User: The target is the divalent-cation tolerance protein CutA from Cyanobacteriota.

Target sequence: MPPQDLPVGLPTRLWVVLTTLPDVPTAQAIARTLVHAHLAACAQVLPPMTTIYVWENQLQEETEVLLLLKTTAGTYPALAQRLQELHPYTTPQILAIAAQDVHPPYAQWLQAWVGALPEPPR

Starting nanobody, numbered sequentially: QVQLVESGGGSVQAGGSLRLSCAASGTTLSSNNLGWFRQAPGKEREGVAALLSGIGITYYADSVKGRFTVSLDNAKNTVYLQMNSLKPEDTALYYCAAEVGGLRSSPSFRGGKYWGQGTQVTVSA

Structure prediction before any mutation:
Amino acid sequence: MPPQDLPVGLPTRLWVVLTTLPDVPTAQAIARTLVHAHLAACAQVLPPMTTIYVWENQLQEETEVLLLLKTTAGTYPALAQRLQELHPYTTPQILAIAAQDVHPPYAQWLQAWVGALPEPPR
Amino acid sequence: QVQLVESGGGSVQAGGSLRLSCAASGTTLSSNNLGWFRQAPGKEREGVAALLSGIGITYYADSVKGRFTVSLDNAKNTVYLQMNSLKPEDTALYYCAAEVGGLRSSPSFRGGKYWGQGTQVTVSA
């Protein structure tokens, strides 16, 4: 039985990246920056939520905002580096989830934006 | 090597204003998370203001909100702290810092990688 050497389809390489931020204005500013840089094709800023975790043996309950970023596996390293540089936290959540399947017109639209570099200055 | 040099401290009466400056060399402040900290005698150092230069977002300690403003002059590679309506409680040694980070949603800034030597602000009644 031959191995599946099929071209890896664009839908199987779409990644959703999750990060959390302290407030909506910060999340929106980061989202705009990353989309303008062609590092994400879409960024969704969700309403404020409660985050619960333990830090230094103390239970923390904080209000945060979830930011969802749509990119590709190939662009993810550059996205993650830029997000870390912009991020207000020392140890930010930056988490990628590979999409199982993607509606083909959406995948094509996303790929057309992501990875297109801005024109260099002359 | 990164150097940060504060200036602009001094003595002022309550209700007065001062502008602190922090000039940087060896790094570009416009790509940094920046902060101002202060330490009063007998107290722990505390965060006063932060600027996320890459996205233009500012944070302030509750005790200084509405009175202090942080800003950056890219051409001079200098971050400022404009301090208005000063109170005796603002008396402290003020430091600027670069590569500043915090815990998730922490109300206090934990500090930064690079620090200035500090400039004294004294507010008399």

Expert: All structures and binding effects here are a model's predictions, presumably sensible but not measured.

User: Does the nanobody's Arg104→Gly variant lose affinity for the target?

Expert: Yes, predicted affinity falls, so the starting design remains the running best. Arg104, in CDR3, rests against target Tyr89, whereas the glycine variant has no reliable placement. Removing the side chain probably costs that packing and loosens the loop.

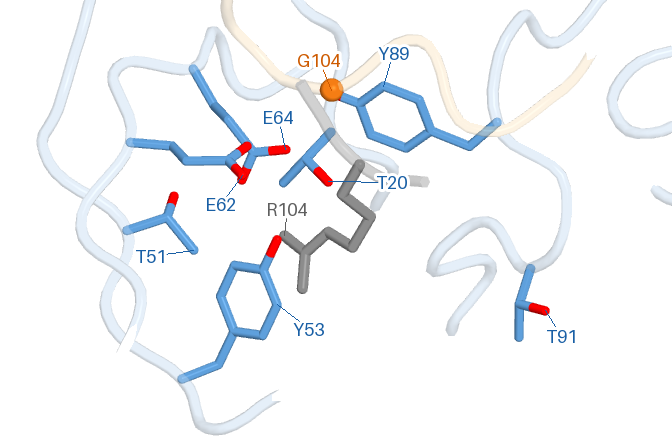
Arg104→Gly near target Tyr53, Glu64 and Tyr89, with the old side chain gray, the new orange and target residues blue. Here and below, any dashes link polar atoms that lie close in one sampled model; the discussion ignores those that don't recur across predictions.

User: Would Leu52→Ile + Ile55→Arg be a gain or a loss for binding?

Expert: A large predicted loss, and the pair is dropped. In CDR2, Leu52 lies against target Pro88, and Ile55 against the target's helical Ala29, Ile30 and Leu86. The variant cannot be confidently positioned. Charge on that nonpolar patch could be responsible, but so could the altered branching at 52.

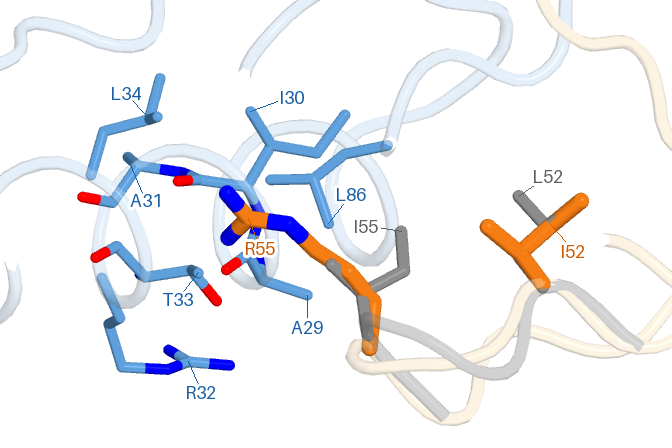
Leu52→Ile + Ile55→Arg overlaid on the earlier pose, near target Ala29, Ile30 and Leu86.

User: Does Leu52→Glu reduce binding?

Expert: Yes, it sharply reduces predicted binding and is discarded. Leucine's contact with target Pro88 gives way to an uncertain binding mode. A proline ring likely offers a carboxylate nothing to repay the cost of shedding water.

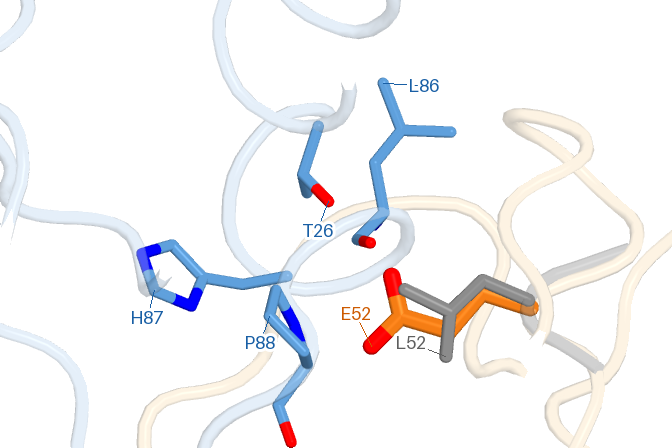
Leu52→Glu overlaid on the earlier pose, near target Leu86 and Pro88.

User: Does Ile57→Val + Gly102→Leu strengthen or weaken the complex?

Expert: Neither, in the predictions, so the running best stands. In CDR2, Ile57 covers target Pro25, Thr26 and Ala29, while the shorter valine only grazes Thr26 and Ala29. In CDR3, Gly102 skims the target's Pro88–Thr90 loop, whereas leucine packs against Pro88 and Tyr89 and makes backbone-to-backbone hydrogen bonds with Pro88 and Thr90. A loss and a gain may cancel.

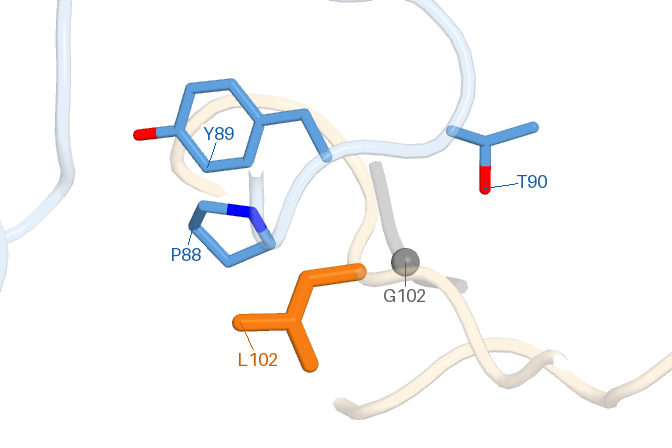
Gly102→Leu beside target Pro88, Tyr89 and Thr90.

User: Is the Leu52→Phe variant worse at binding than the running best?

Expert: Yes, it is predicted to be worse and is not kept. Leucine fits against target Pro88, but with phenylalanine no dependable arrangement emerges. Since the ring is also nonpolar, size and shape probably matter here too.

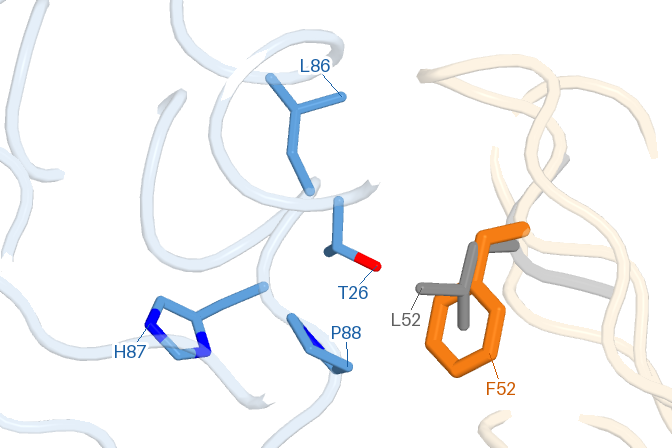
Leu52→Phe near target Leu86, His87 and Pro88.

User: In what direction, if any, would Arg110→Tyr move binding?

Expert: Upward, by prediction, making this the running best. Arg110, in CDR3, brushes target Trp55 and Glu56, and tyrosine instead brushes target Thr90. Such faint contacts do not explain the improvement.

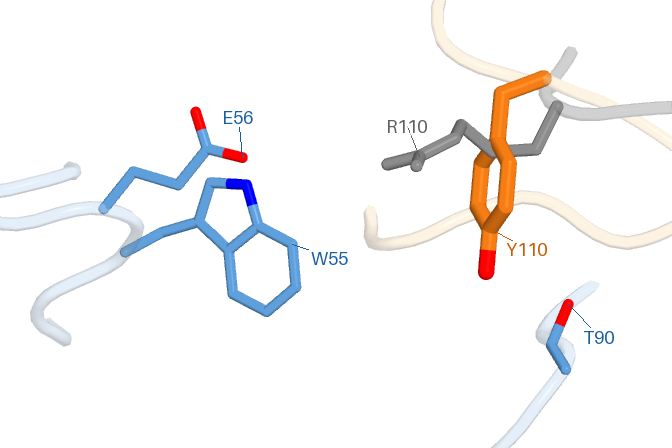
Arg110→Tyr with target Trp55, Glu56 and Thr90.

User: Does the Gly102→Met + Pro107→Arg variant lose affinity?

Expert: No, it gains predicted affinity, and both CDR3 mutations carry forward. In the Tyr110 design, Gly102 hydrogen-bonds through its backbone to target Pro88 and Thr90. Methionine keeps the Pro88 bond and adds packing against target Pro22, Pro88 and Tyr89. Where Pro107 has no stable contact, arginine reaches target Pro22 and hydrogen-bonds to the backbone there and at Thr63.

Elsewhere, binder Tyr59 bonds to target Asp23, and binder Ser105 gains a backbone bond to target Tyr53 and contact with Gln60, while binder Leu103 leaves target Trp55. Both longer side chains plausibly help, but their shares cannot be separated.

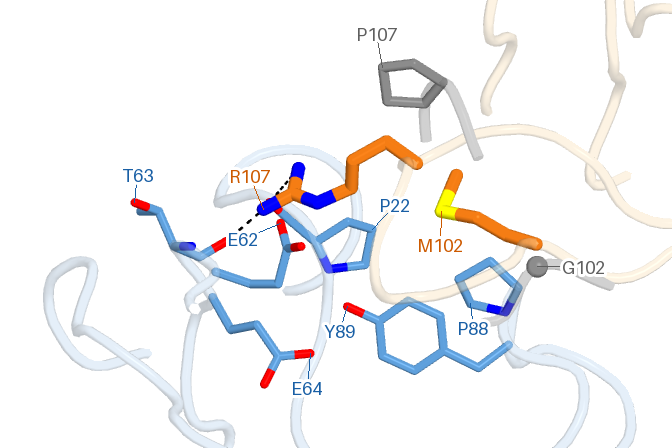
Gly102→Met + Pro107→Arg among target Pro22, Thr63, Pro88 and Tyr89.

User: Would Gly54→Arg be a gain or a loss?

Expert: Neither one is predicted, so glycine stays. This CDR2 residue lightly touches target Thr33 and Leu86. Arginine packs against Leu86 and bonds to the target's Glu85 backbone, but approaches the target's likewise positive Arg82. Binder Asn33, Tyr59 and Met102 also lose their respective contacts with target His87, Asp23 and Pro88, which may offset the gains.

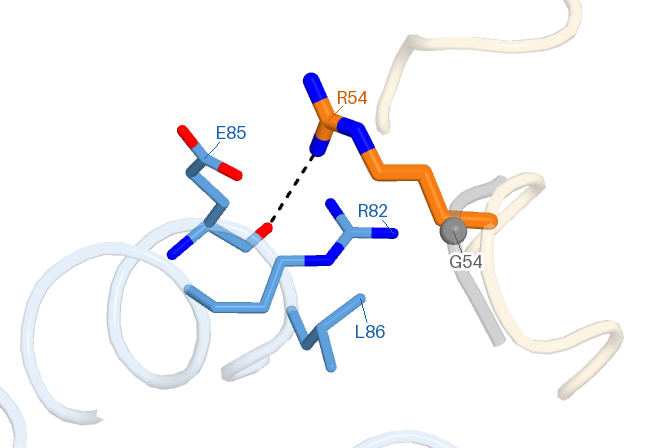
Gly54→Arg near target Arg82, Glu85 and Leu86.

User: Does Ile55→Arg by itself reduce binding?

Expert: Yes, predicted binding drops steeply, and isoleucine stays. Its fit against target Ala29, Ile30 and Leu86 is replaced by an unresolved docking position. This nonpolar patch apparently resists a long, charged side chain, which could suffice to explain the second round.

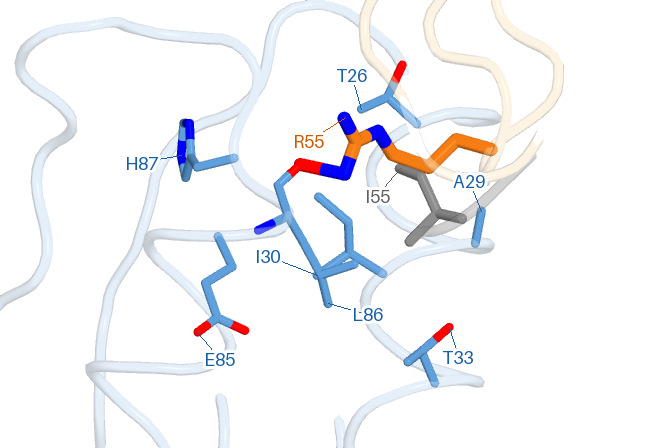
Ile55→Arg near target Ala29, Ile30 and Leu86.

User: Does Asn33→His strengthen or weaken the complex?

Expert: It strengthens the modelled complex and joins the running best. Asn33, in CDR1, hydrogen-bonds to the target's His87 backbone. Histidine keeps that bond, adds another to the target's Glu85 backbone and leans on Leu86, although binder Tyr59 releases target Asp23. The ring seems to suit this helix end by combining polar atoms with a packing surface.

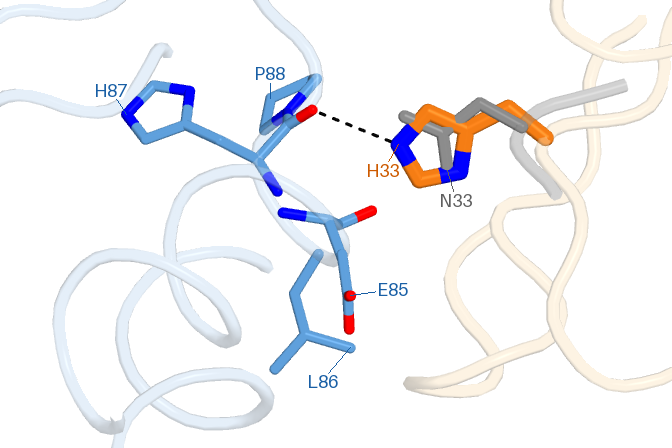
Asn33→His beside target Glu85, Leu86 and His87.

User: Is the Gly54→Arg + Ser105→Ile variant worse at binding than the running best?

Expert: Yes, it is worse in the predictions and is set aside. Unlike glycine, Arg54 forms a salt bridge with target Glu85 and packs against Leu86, though again close to Arg82. Binder His33 loses its Glu85 bond, while binder Tyr59 regains target Asp23. In CDR3, isoleucine keeps Ser105's contacts with target Trp55 and Gln60 but loses the backbone bond to Tyr53. Arg54 was neutral earlier, which casts suspicion on Ile105, but His33 is new since then.

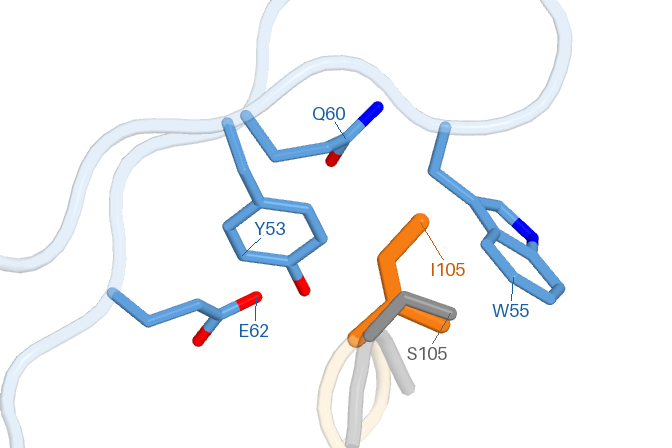
Ser105→Ile near target Tyr53, Trp55 and Gln60.

User: In what direction, if any, would Ile57→Pro + Met102→Phe move binding?

Expert: Far downward, as modelled, so neither is kept. Ile57 normally covers target Pro25, Thr26 and Ala29, and Met102 holds target Pro22 and the Pro88–Thr90 loop, but this variant finds no convincing placement. Proline may distort CDR2, or the rigid phenyl ring may fit poorly where methionine can bend.

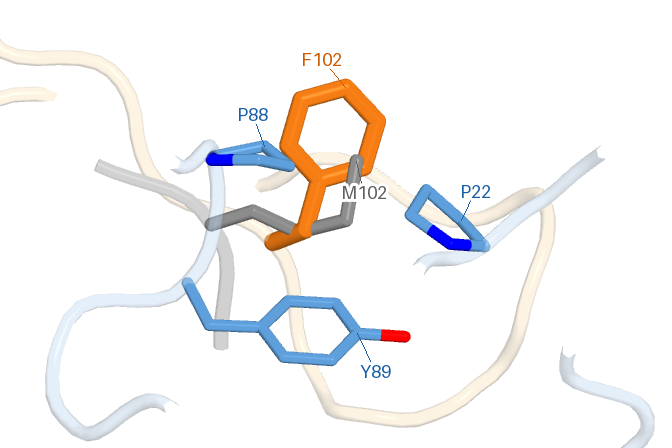
Met102→Phe near target Pro22, Pro88 and Tyr89.

User: Does the Ser53→Pro + Glu99→Gly + Leu103→Ile variant lose affinity?

Expert: No, computed affinity rises, and this becomes the running best. Position 53 in CDR2 and position 99 in CDR3 make no lasting target contact before or after, and Ile103 gives up leucine's faint touch on target Thr90. The contacts do not explain the gain. An effect on loop shape is possible, but no single mutation can be credited.

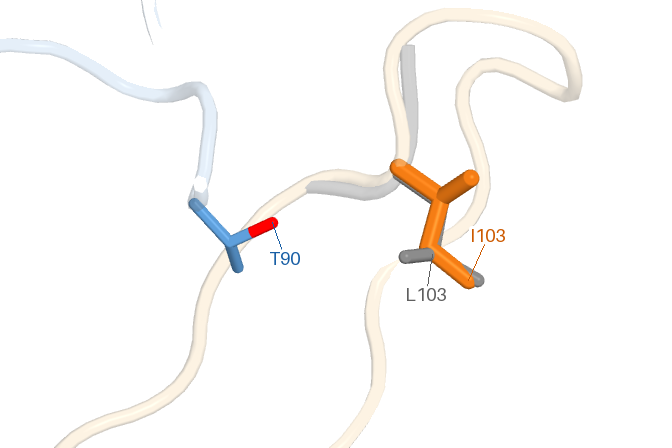
Leu103→Ile near target Thr90.

User: Would Met102→Ile + Arg107→Phe + Tyr110→Arg be a gain or a loss?

Expert: A heavy predicted loss, and all are discarded. Ile102 keeps methionine's packing and backbone bond with target Pro88 but loses Pro22, Tyr89 and the Thr90 bond. Phe107 cannot supply arginine's hydrogen bonds to the target's Pro22 and Thr63 backbone, and falls out of contact. Neither residue at 110 engages the target steadily here. Binder Arg104 gains a bond to target Thr20, apparently too little to compensate for CDR3's diminished grip.

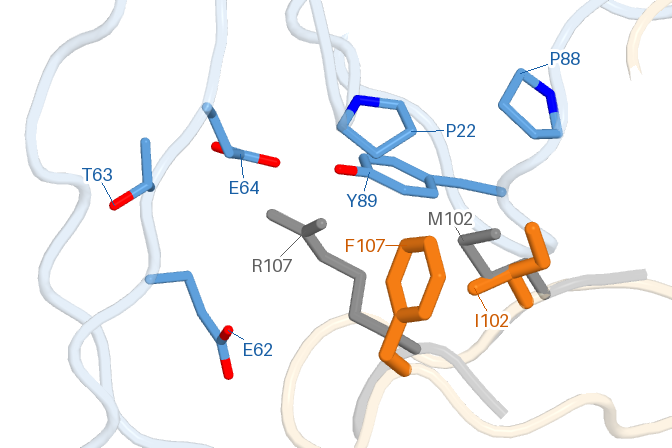
Met102→Ile + Arg107→Phe among target Pro22, Thr63, Pro88 and Tyr89.

User: Does Tyr59→Val + Ser106→Tyr reduce binding?

Expert: Yes, it greatly reduces expected binding, leaving the running best unchanged. Tyr59, in CDR2, packs against target Pro22 and Pro88 and hydrogen-bonds to Thr26, while valine reaches none of them. In CDR3, Ser106 only grazes target Glu62, but Tyr106 takes over the Pro22 and Thr26 contacts.

Binder Ile103 also gains target Trp55 and binder Arg104 gains target Thr20, while binder Arg107 loses its bond to target Thr63. Supplying a tyrosine from another loop seems not to replace the original, though either mutation could be the cause.

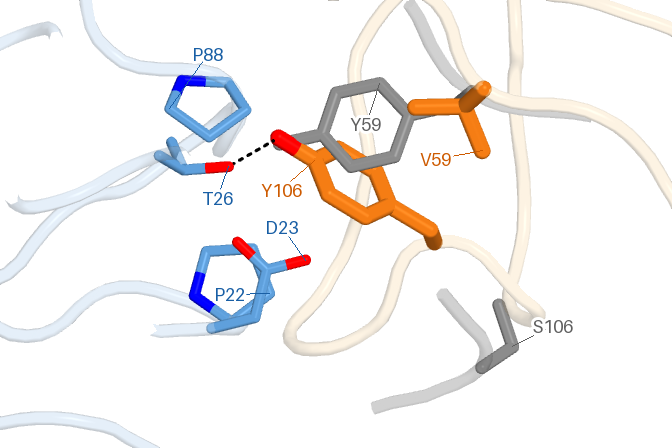
Tyr59→Val + Ser106→Tyr around target Pro22, Thr26 and Pro88.

User: Does Ile57→Tyr + Ser105→Ile strengthen or weaken the complex?

Expert: It severely weakens the predicted complex and is dropped. Ile57 lies on target Pro25, Thr26 and Ala29, and Ser105 touches target Gln60 and bonds through its backbone to Tyr53. The variant has no trustworthy binding geometry. Tyrosine may crowd the helix, and isoleucine may again disturb the backbone bond, but neither is tested alone.

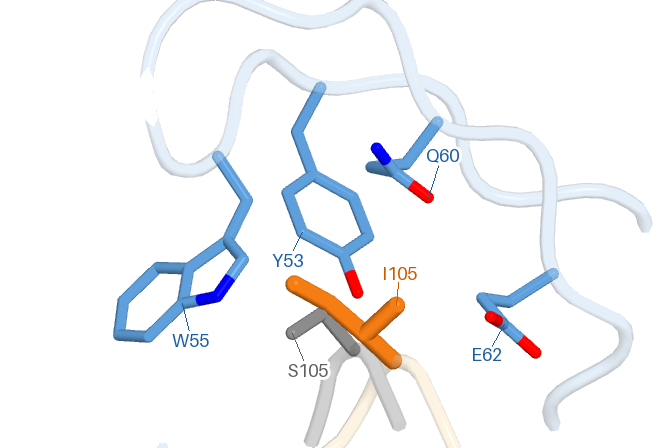
Ser105→Ile near target Tyr53, Trp55 and Gln60.

User: Which design is best overall, and what does this target want?

Expert: The best carries Asn33→His + Ser53→Pro + Glu99→Gly + Gly102→Met + Leu103→Ile + Pro107→Arg + Arg110→Tyr. It is predicted to bind far better than the start, with a confidently modelled interface.

Final sequence: QVQLVESGGGSVQAGGSLRLSCAASGTTLSSNHLGWFRQAPGKEREGVAALLPGIGITYYADSVKGRFTVSLDNAKNTVYLQMNSLKPEDTALYYCAAGVGMIRSSRSFYGGKYWGQGTQVTVSA

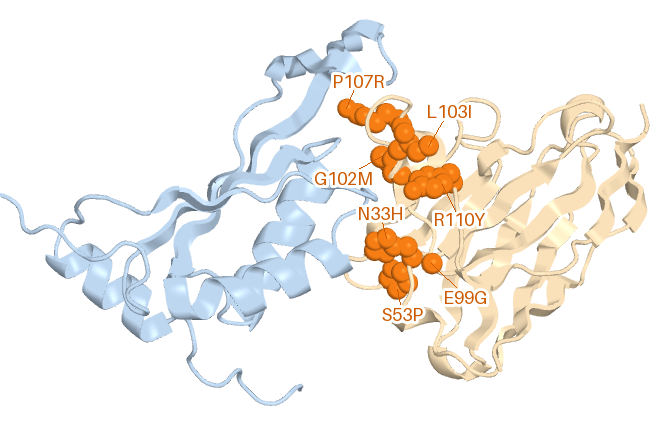
The final complex, with the target pale blue, the binder pale orange and side chains differing from the start as orange spheres.

The predictions favor aliphatic side chains in CDR2: Leu52 on target Pro88, Ile55 on Ala29, Ile30 and Leu86, and Ile57 on Pro25, Thr26 and Ala29. They also favor residues that both pack and hydrogen-bond, with binder His33 at target Leu86 and His87, and binder Tyr59 at target Pro22, Thr26 and Pro88.

In CDR3, they favor a flexible, nonpolar Met102 along the target's Pro88–Thr90 loop and a small Ser105 bonded to target Tyr53. Long arginines suit 104, which ends up against target Tyr53 and Tyr89 with a salt bridge to Glu64, and 107, which reaches the target backbone at Pro22 and Thr63. Tyr110 is favored without a clear contact explanation.

They disfavor glutamate or phenylalanine at binder position 52, arginine at 55 and glycine at 104, while arginine at 54 brings no benefit. With less certainty, because these appear only in combinations, they also argue against proline or tyrosine at 57, valine at 59, phenylalanine or isoleucine at 102, isoleucine at 105, tyrosine at 106 and phenylalanine at 107.